This site on the YbjN domain-containing protein from a Clostridiaceae bacterium poses a mixed chemical problem: its largely helical surface sets oily methionines and aromatic rings beside polar glutamines and threonines. A binder must cover the first kind without stranding the second from hydrogen-bond partners.

Target: MDEVKLRELRDKVILRLEGFGIVITEADHPLINMFIEQQHQWILTEINHVSLPAELELVLVDRAAGSWMEMKFLTNSLPSFDLGALGAKTIRLGDTTVEIASSMTDAELARLIIGYLTTRGDDQWSAFRRLRW

Starting minibinder, 94 residues: SIIDVALEAAEFVKESPDGNPLLYIVIMRQLVDILELLIKSQGITGDEDKEKASKYKAIAKKYKKKVDKNKKSDSPDNKADFLEMADELLEIAQ

All structures and binding changes here are computed, not measured. Each step makes replacements in the baseline, the best binder so far.

Q: Binder Val26 rests against target Met71 and Thr75, and binder Leu37 against target Gln38 and Trp42. What happens to predicted affinity with V26P+L37W?

A: It falls sharply, and no reliable complex emerges. Proline may disrupt the second helix, or tryptophan may crowd the interface.

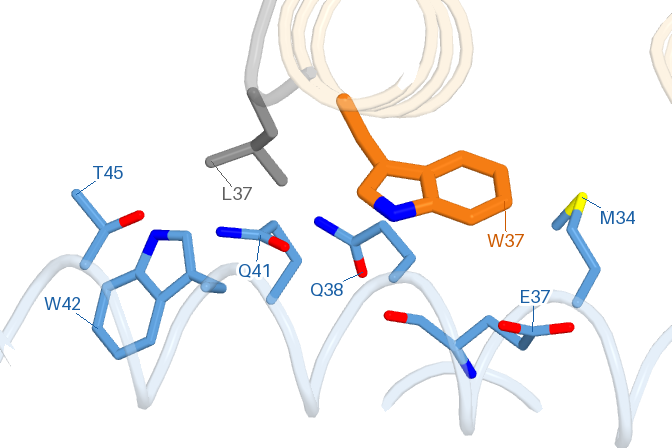
L37W near target Gln38 and Trp42, with the old side chain gray, the new one orange and target residues blue. In every panel, a dashed line is a polar contact in that particular model; only those that persist from model to model count as bonds in the text.

Q: Binder Ala9 touches target Met34, while binder Leu31 makes no lasting contact. Does A9R+L31F enhance predicted binding?

A: No, it is greatly diminished, and the binder's placement is uncertain. A long, charged arginine probably suits this oily spot poorly, though Phe31 could also contribute.

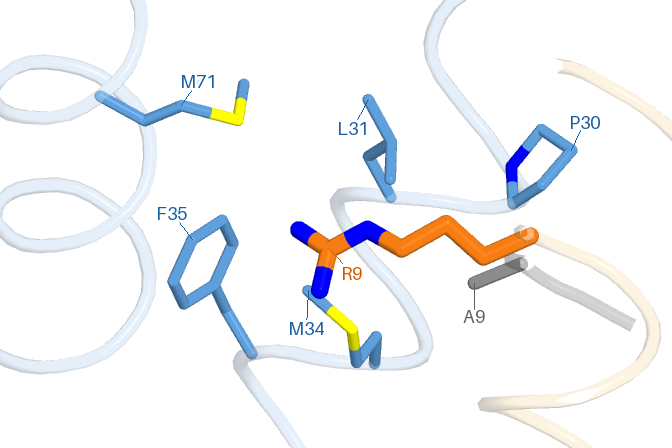
A9R, overlaid on the earlier design's pose, near target Leu31 and Met34.

Q: Binder Ile27 grazes target Leu31, Met34 and Met71. Binder Gln30 contacts target Met34 and Phe35 and hydrogen-bonds to Gln38. Would you keep I27K+Q30W or drop it?

A: Drop it; modelled binding suffers badly, with no dependable arrangement. Putting charge beside methionines and removing a hydrogen-bonding amide are both plausible causes.

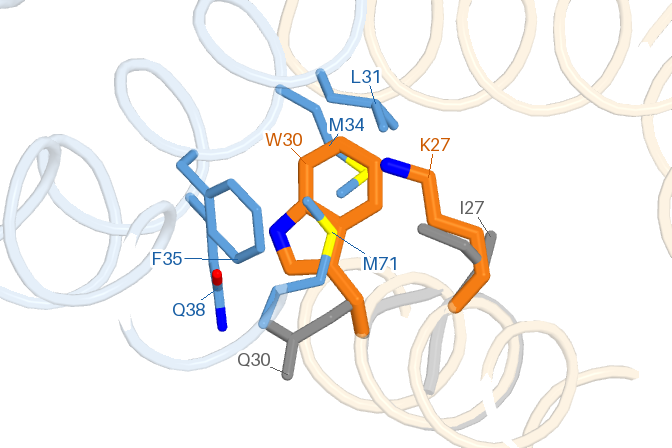
I27K+Q30W, overlaid on the earlier design's pose, near target Met34, Phe35, Gln38 and Met71.

Q: Binder Val13 brushes target Leu31, and binder Ser41 meets target Gln41. Is V13S+S41R predicted to be at least as good as the baseline?

A: No, it falls far short and cannot be placed reliably. Serine may weaken the first helix, or arginine may be too bulky.

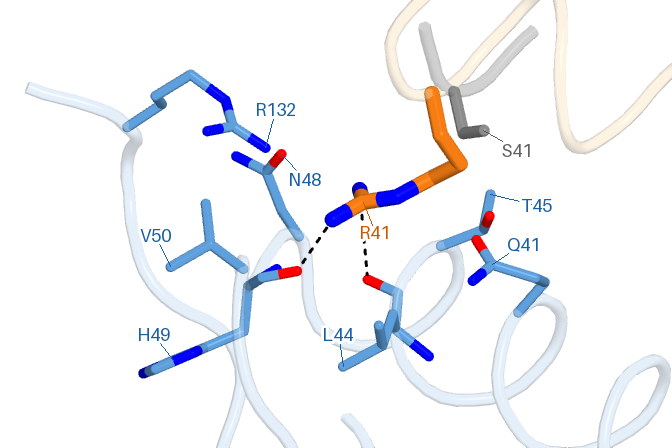
S41R near target Gln41, Leu44 and Thr45.

Q: Binder Phe12 lies on target Ala27 and Pro30, and binder Leu22 on target Thr75. How does predicted affinity respond to F12W+L22Q?

A: It drops steeply. Both new residues retain those contacts, and Gln22 adds a hydrogen bond to target Asn76, so the contacts leave the loss unexplained.

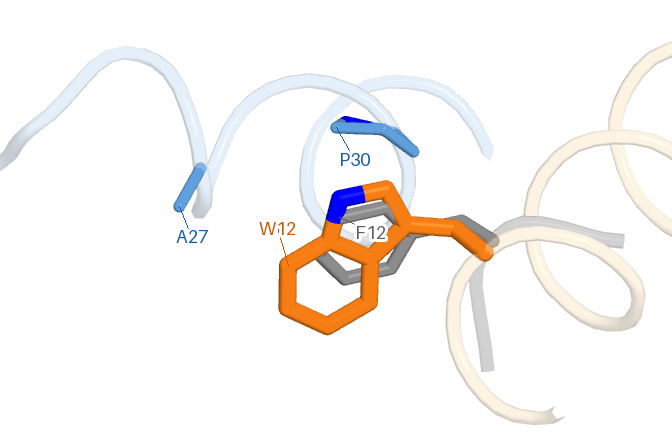
F12W beside target Ala27 and Pro30.

Q: Binder Ile34 sits against target Met34 and Gln38, and Phe12 covers the target's Ala27 and Pro30. Is computed binding enhanced by F12A+I34Q?

A: No, it is much weaker, with no trustworthy pose. Losing the ring may leave the proline uncovered, but the two effects cannot be separated.

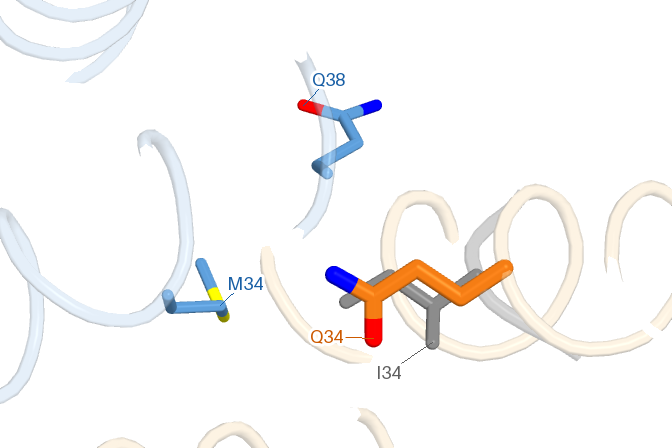
I34Q beside target Met34 and Gln38.

Q: F12W+L37K replaces the ring on target Ala27 and Pro30 and the leucine on target Gln38 and Trp42. Keep it or drop it?

A: Drop it; predicted binding suffers heavily. Trp12 touches target Pro30 and Leu31, and Lys37 target Trp42 and Thr45. Binder Leu22 and Val26 lose target Thr75, and binder Ser41 loses target Gln41, suggesting the binder has shifted.

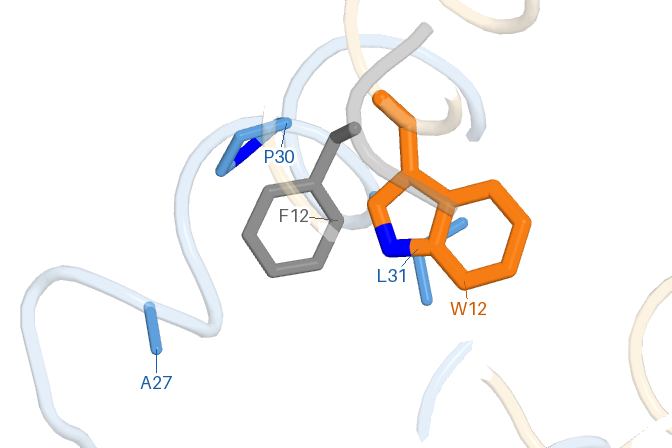
F12W near target Ala27, Pro30 and Leu31.

Q: Binder Ile2 contacts target Glu37, Gln38 and Gln41, while binder Leu31 has no regular partner. Does I2F+L31D at least match the baseline's expected binding?

A: No, it misses widely, and the complex is uncertain. The ring may not fit, or aspartate may destabilize the binder's own fold.

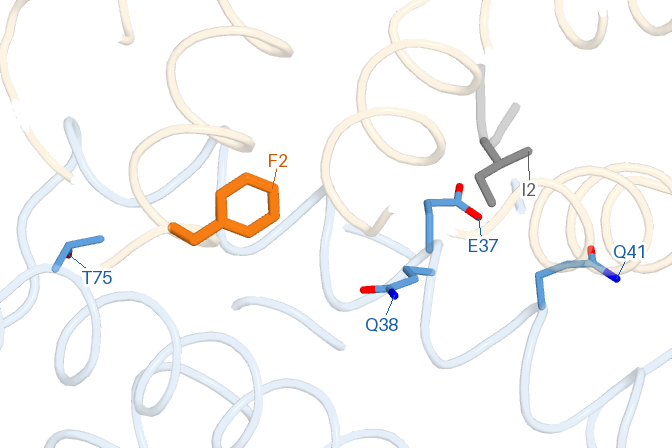
I2F, overlaid on the earlier design's pose, near target Glu37, Gln38 and Gln41.

Q: Binder Ser1 skims target Met1 and Glu37, and binder Ile34 contacts target Met34 and Gln38. What does S1D+I34V do to modelled affinity?

A: It falls a long way. Asp1 skims the same residues, and Val34 holds only target Gln38. Valine may be too short to reach the methionine, and aspartate may repel the glutamate.

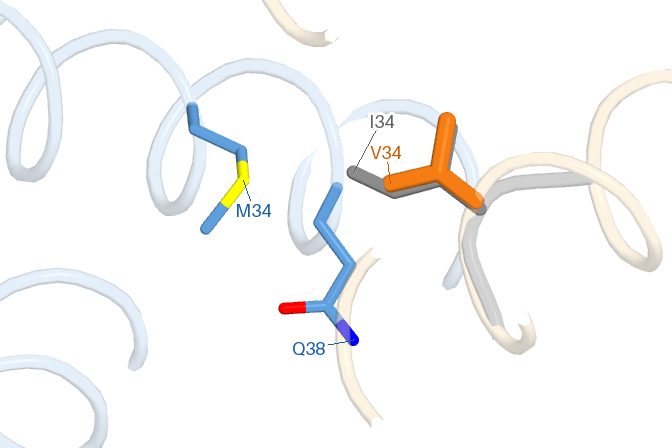
I34V beside target Met34 and Gln38.

Q: Binder Lys40 leans on target Thr45, and binder Phe12 on target Ala27 and Pro30. Does F12M+K40N strengthen predicted binding?

A: No, it is markedly diminished. Met12 trades target Ala27 for Leu31, and Asn40 has no steady partner. Binder Ala9 gains target Pro30 and Leu31, apparently too little to offset the lost ring and reach.

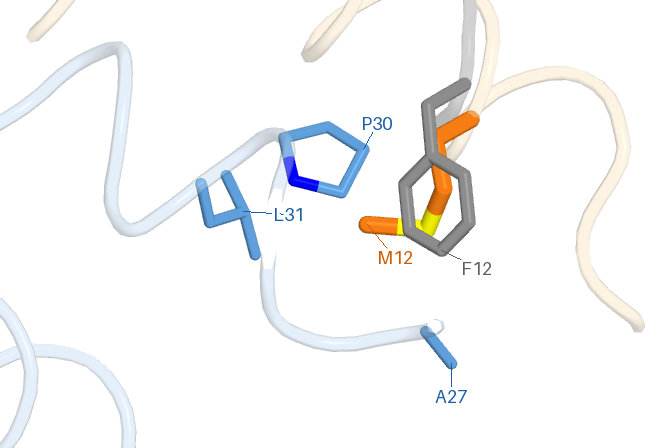
F12M near target Ala27, Pro30 and Leu31.

Q: Binder Glu8 just reaches target Pro30, and binder Leu37 meets target Gln38 and Trp42. Is E8A+L37I one to keep?

A: Drop it; computed binding is far worse. Ala8 still grazes the proline, but Ile37 touches only target Gln41. Binder Lys40 and Ser41 also lose their contacts, so branching nearer the backbone may unseat this end.

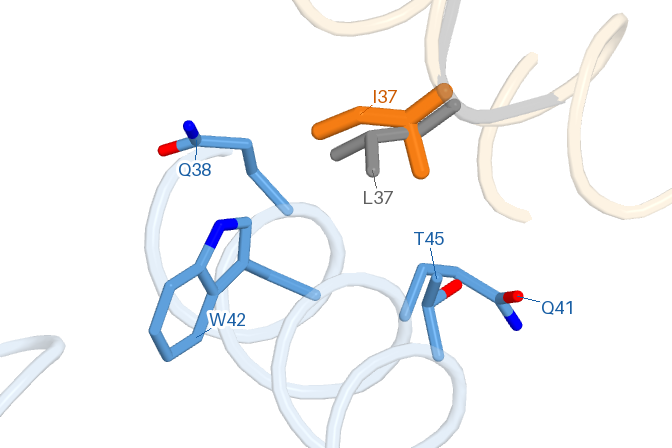
L37I near target Gln38, Gln41 and Trp42.

Q: Binder Asp33 lacks a steady contact, and binder Phe12 covers target Ala27 and Pro30. Is F12Y+D33R predicted to bind at least as well as the baseline?

A: Yes, and it surpasses it, becoming the new baseline. Tyr12 keeps both contacts, adds target Leu31 and hydrogen-bonds to the backbone of target Ala27, while Arg33 brushes target Gln38. Binder Leu23 gains target Met71, although binder Ser41 loosens from target Gln41. A hydroxyl added to the same ring plausibly helps, but so might the charge reversal.

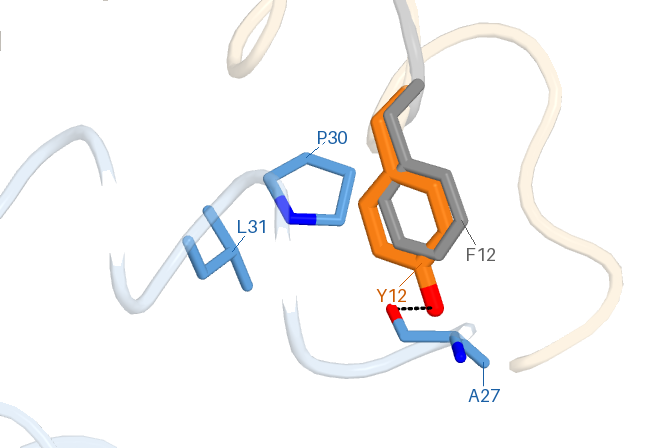
F12Y near target Ala27, Pro30 and Leu31.

Q: Binder Arg33 and Ser41 now lightly touch target Gln38 and Gln41, respectively. What happens to predicted affinity with R33K+S41L?

A: It falls sharply. Lys33 remains marginal, while Leu41 contacts target Gln41 and Thr45. Added contact does not explain the loss, though arginine's earlier showing hints that binder position 41 dislikes bulk.

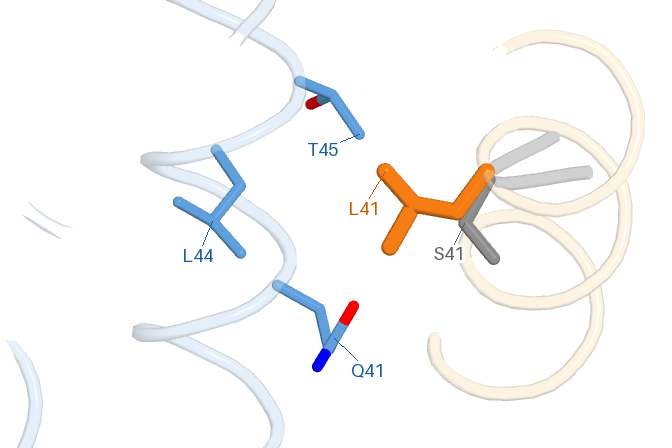
S41L near target Gln41, Leu44 and Thr45.

Q: Binder Ala9 abuts target Met34, and binder Val13 grazes target Leu31. Is modelled binding enhanced by A9I+V13I?

A: No, it is severely diminished, with no credible placement. Both side chains grow, perhaps wedging the first helix away from the target.

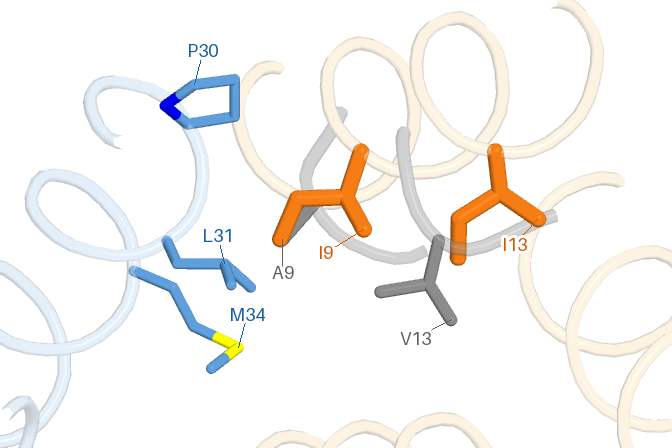
A9I+V13I near target Pro30, Leu31 and Met34.

Q: Binder Leu22 rests on target Thr75, and binder Ile34 on target Met34 and Gln38. Would you keep or drop L22Q+I34A?

A: Drop it; expected binding suffers greatly, and the pose is unresolved. Alanine probably leaves a gap, and glutamine gives up leucine's oily surface.

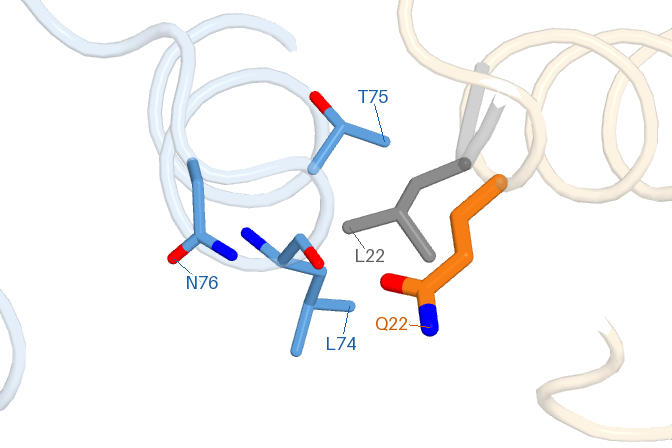
L22Q near target Leu74, Thr75 and Asn76.

Q: Binder Val5 touches target Asn33, Met34 and Glu37, and binder Ile34 touches target Met34 and Gln38. Does V5T+I34Q at least equal the baseline in predicted binding?

A: Yes, it does better and is carried forward. Both keep their contacts, and Gln34 adds hydrogen bonds to target Gln38 and the backbone of target Met34. Binder Ser1 gains a backbone hydrogen bond to target Glu37, and binder Ile27 settles onto target Met34 and Met71, while binder Leu23 loses target Met71 and Thr75. Glutamine seems to supply both reach and polarity, though Thr5 may share the credit. Its earlier poor showing may reflect the accompanying F12A.

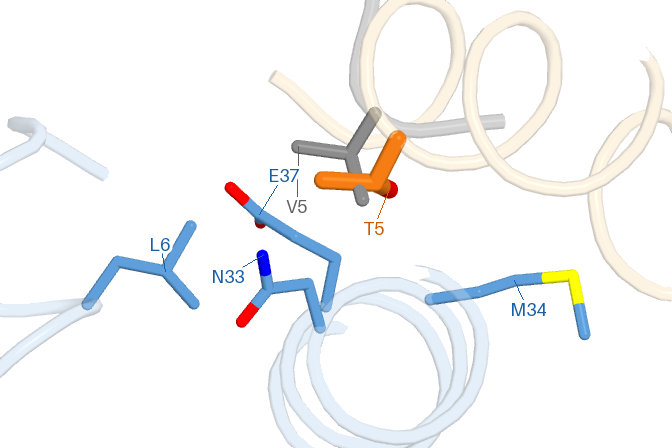
V5T near target Asn33, Met34 and Glu37.

The best design carries V5T+F12Y+D33R+I34Q. It is predicted to bind far better than the start, through a confidently modelled interface: SIIDTALEAAEYVKESPDGNPLLYIVIMRQLVRQLELLIKSQGITGDEDKEKASKYKAIAKKYKKKVDKNKKSDSPDNKADFLEMADELLEIAQ

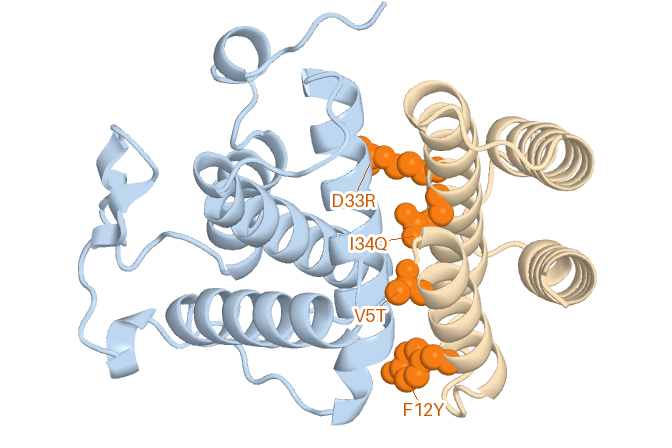
The final complex, with the target pale blue, the binder pale orange and side chains differing from the start as orange spheres.

Because replacements came in pairs, what the predictions favor at any one position is an inference. They favor surrounding target Met34 with binder Thr5, a small Ala9, an oily Ile27, and Gln30 and Gln34, whose amides also hydrogen-bond to target Gln38, with binder Arg33 alongside. Binder position 12 suits tyrosine over target Ala27, Pro30 and Leu31, although its hydrogen bond is not seen in the final model.

At one edge, the models favor oily binder Leu22 and Val26 on target Thr75, with binder Asn20 hydrogen-bonding nearby. At the other, they favor binder Ile2 against target Glu37 and Gln41, binder Leu37 on target Trp42, a long binder Lys40 reaching target Thr45, and a small binder Ser41. They argue against bulk at binder positions 9 and 41, shortening 34, proline at 26, charge at 27, and replacing Leu37.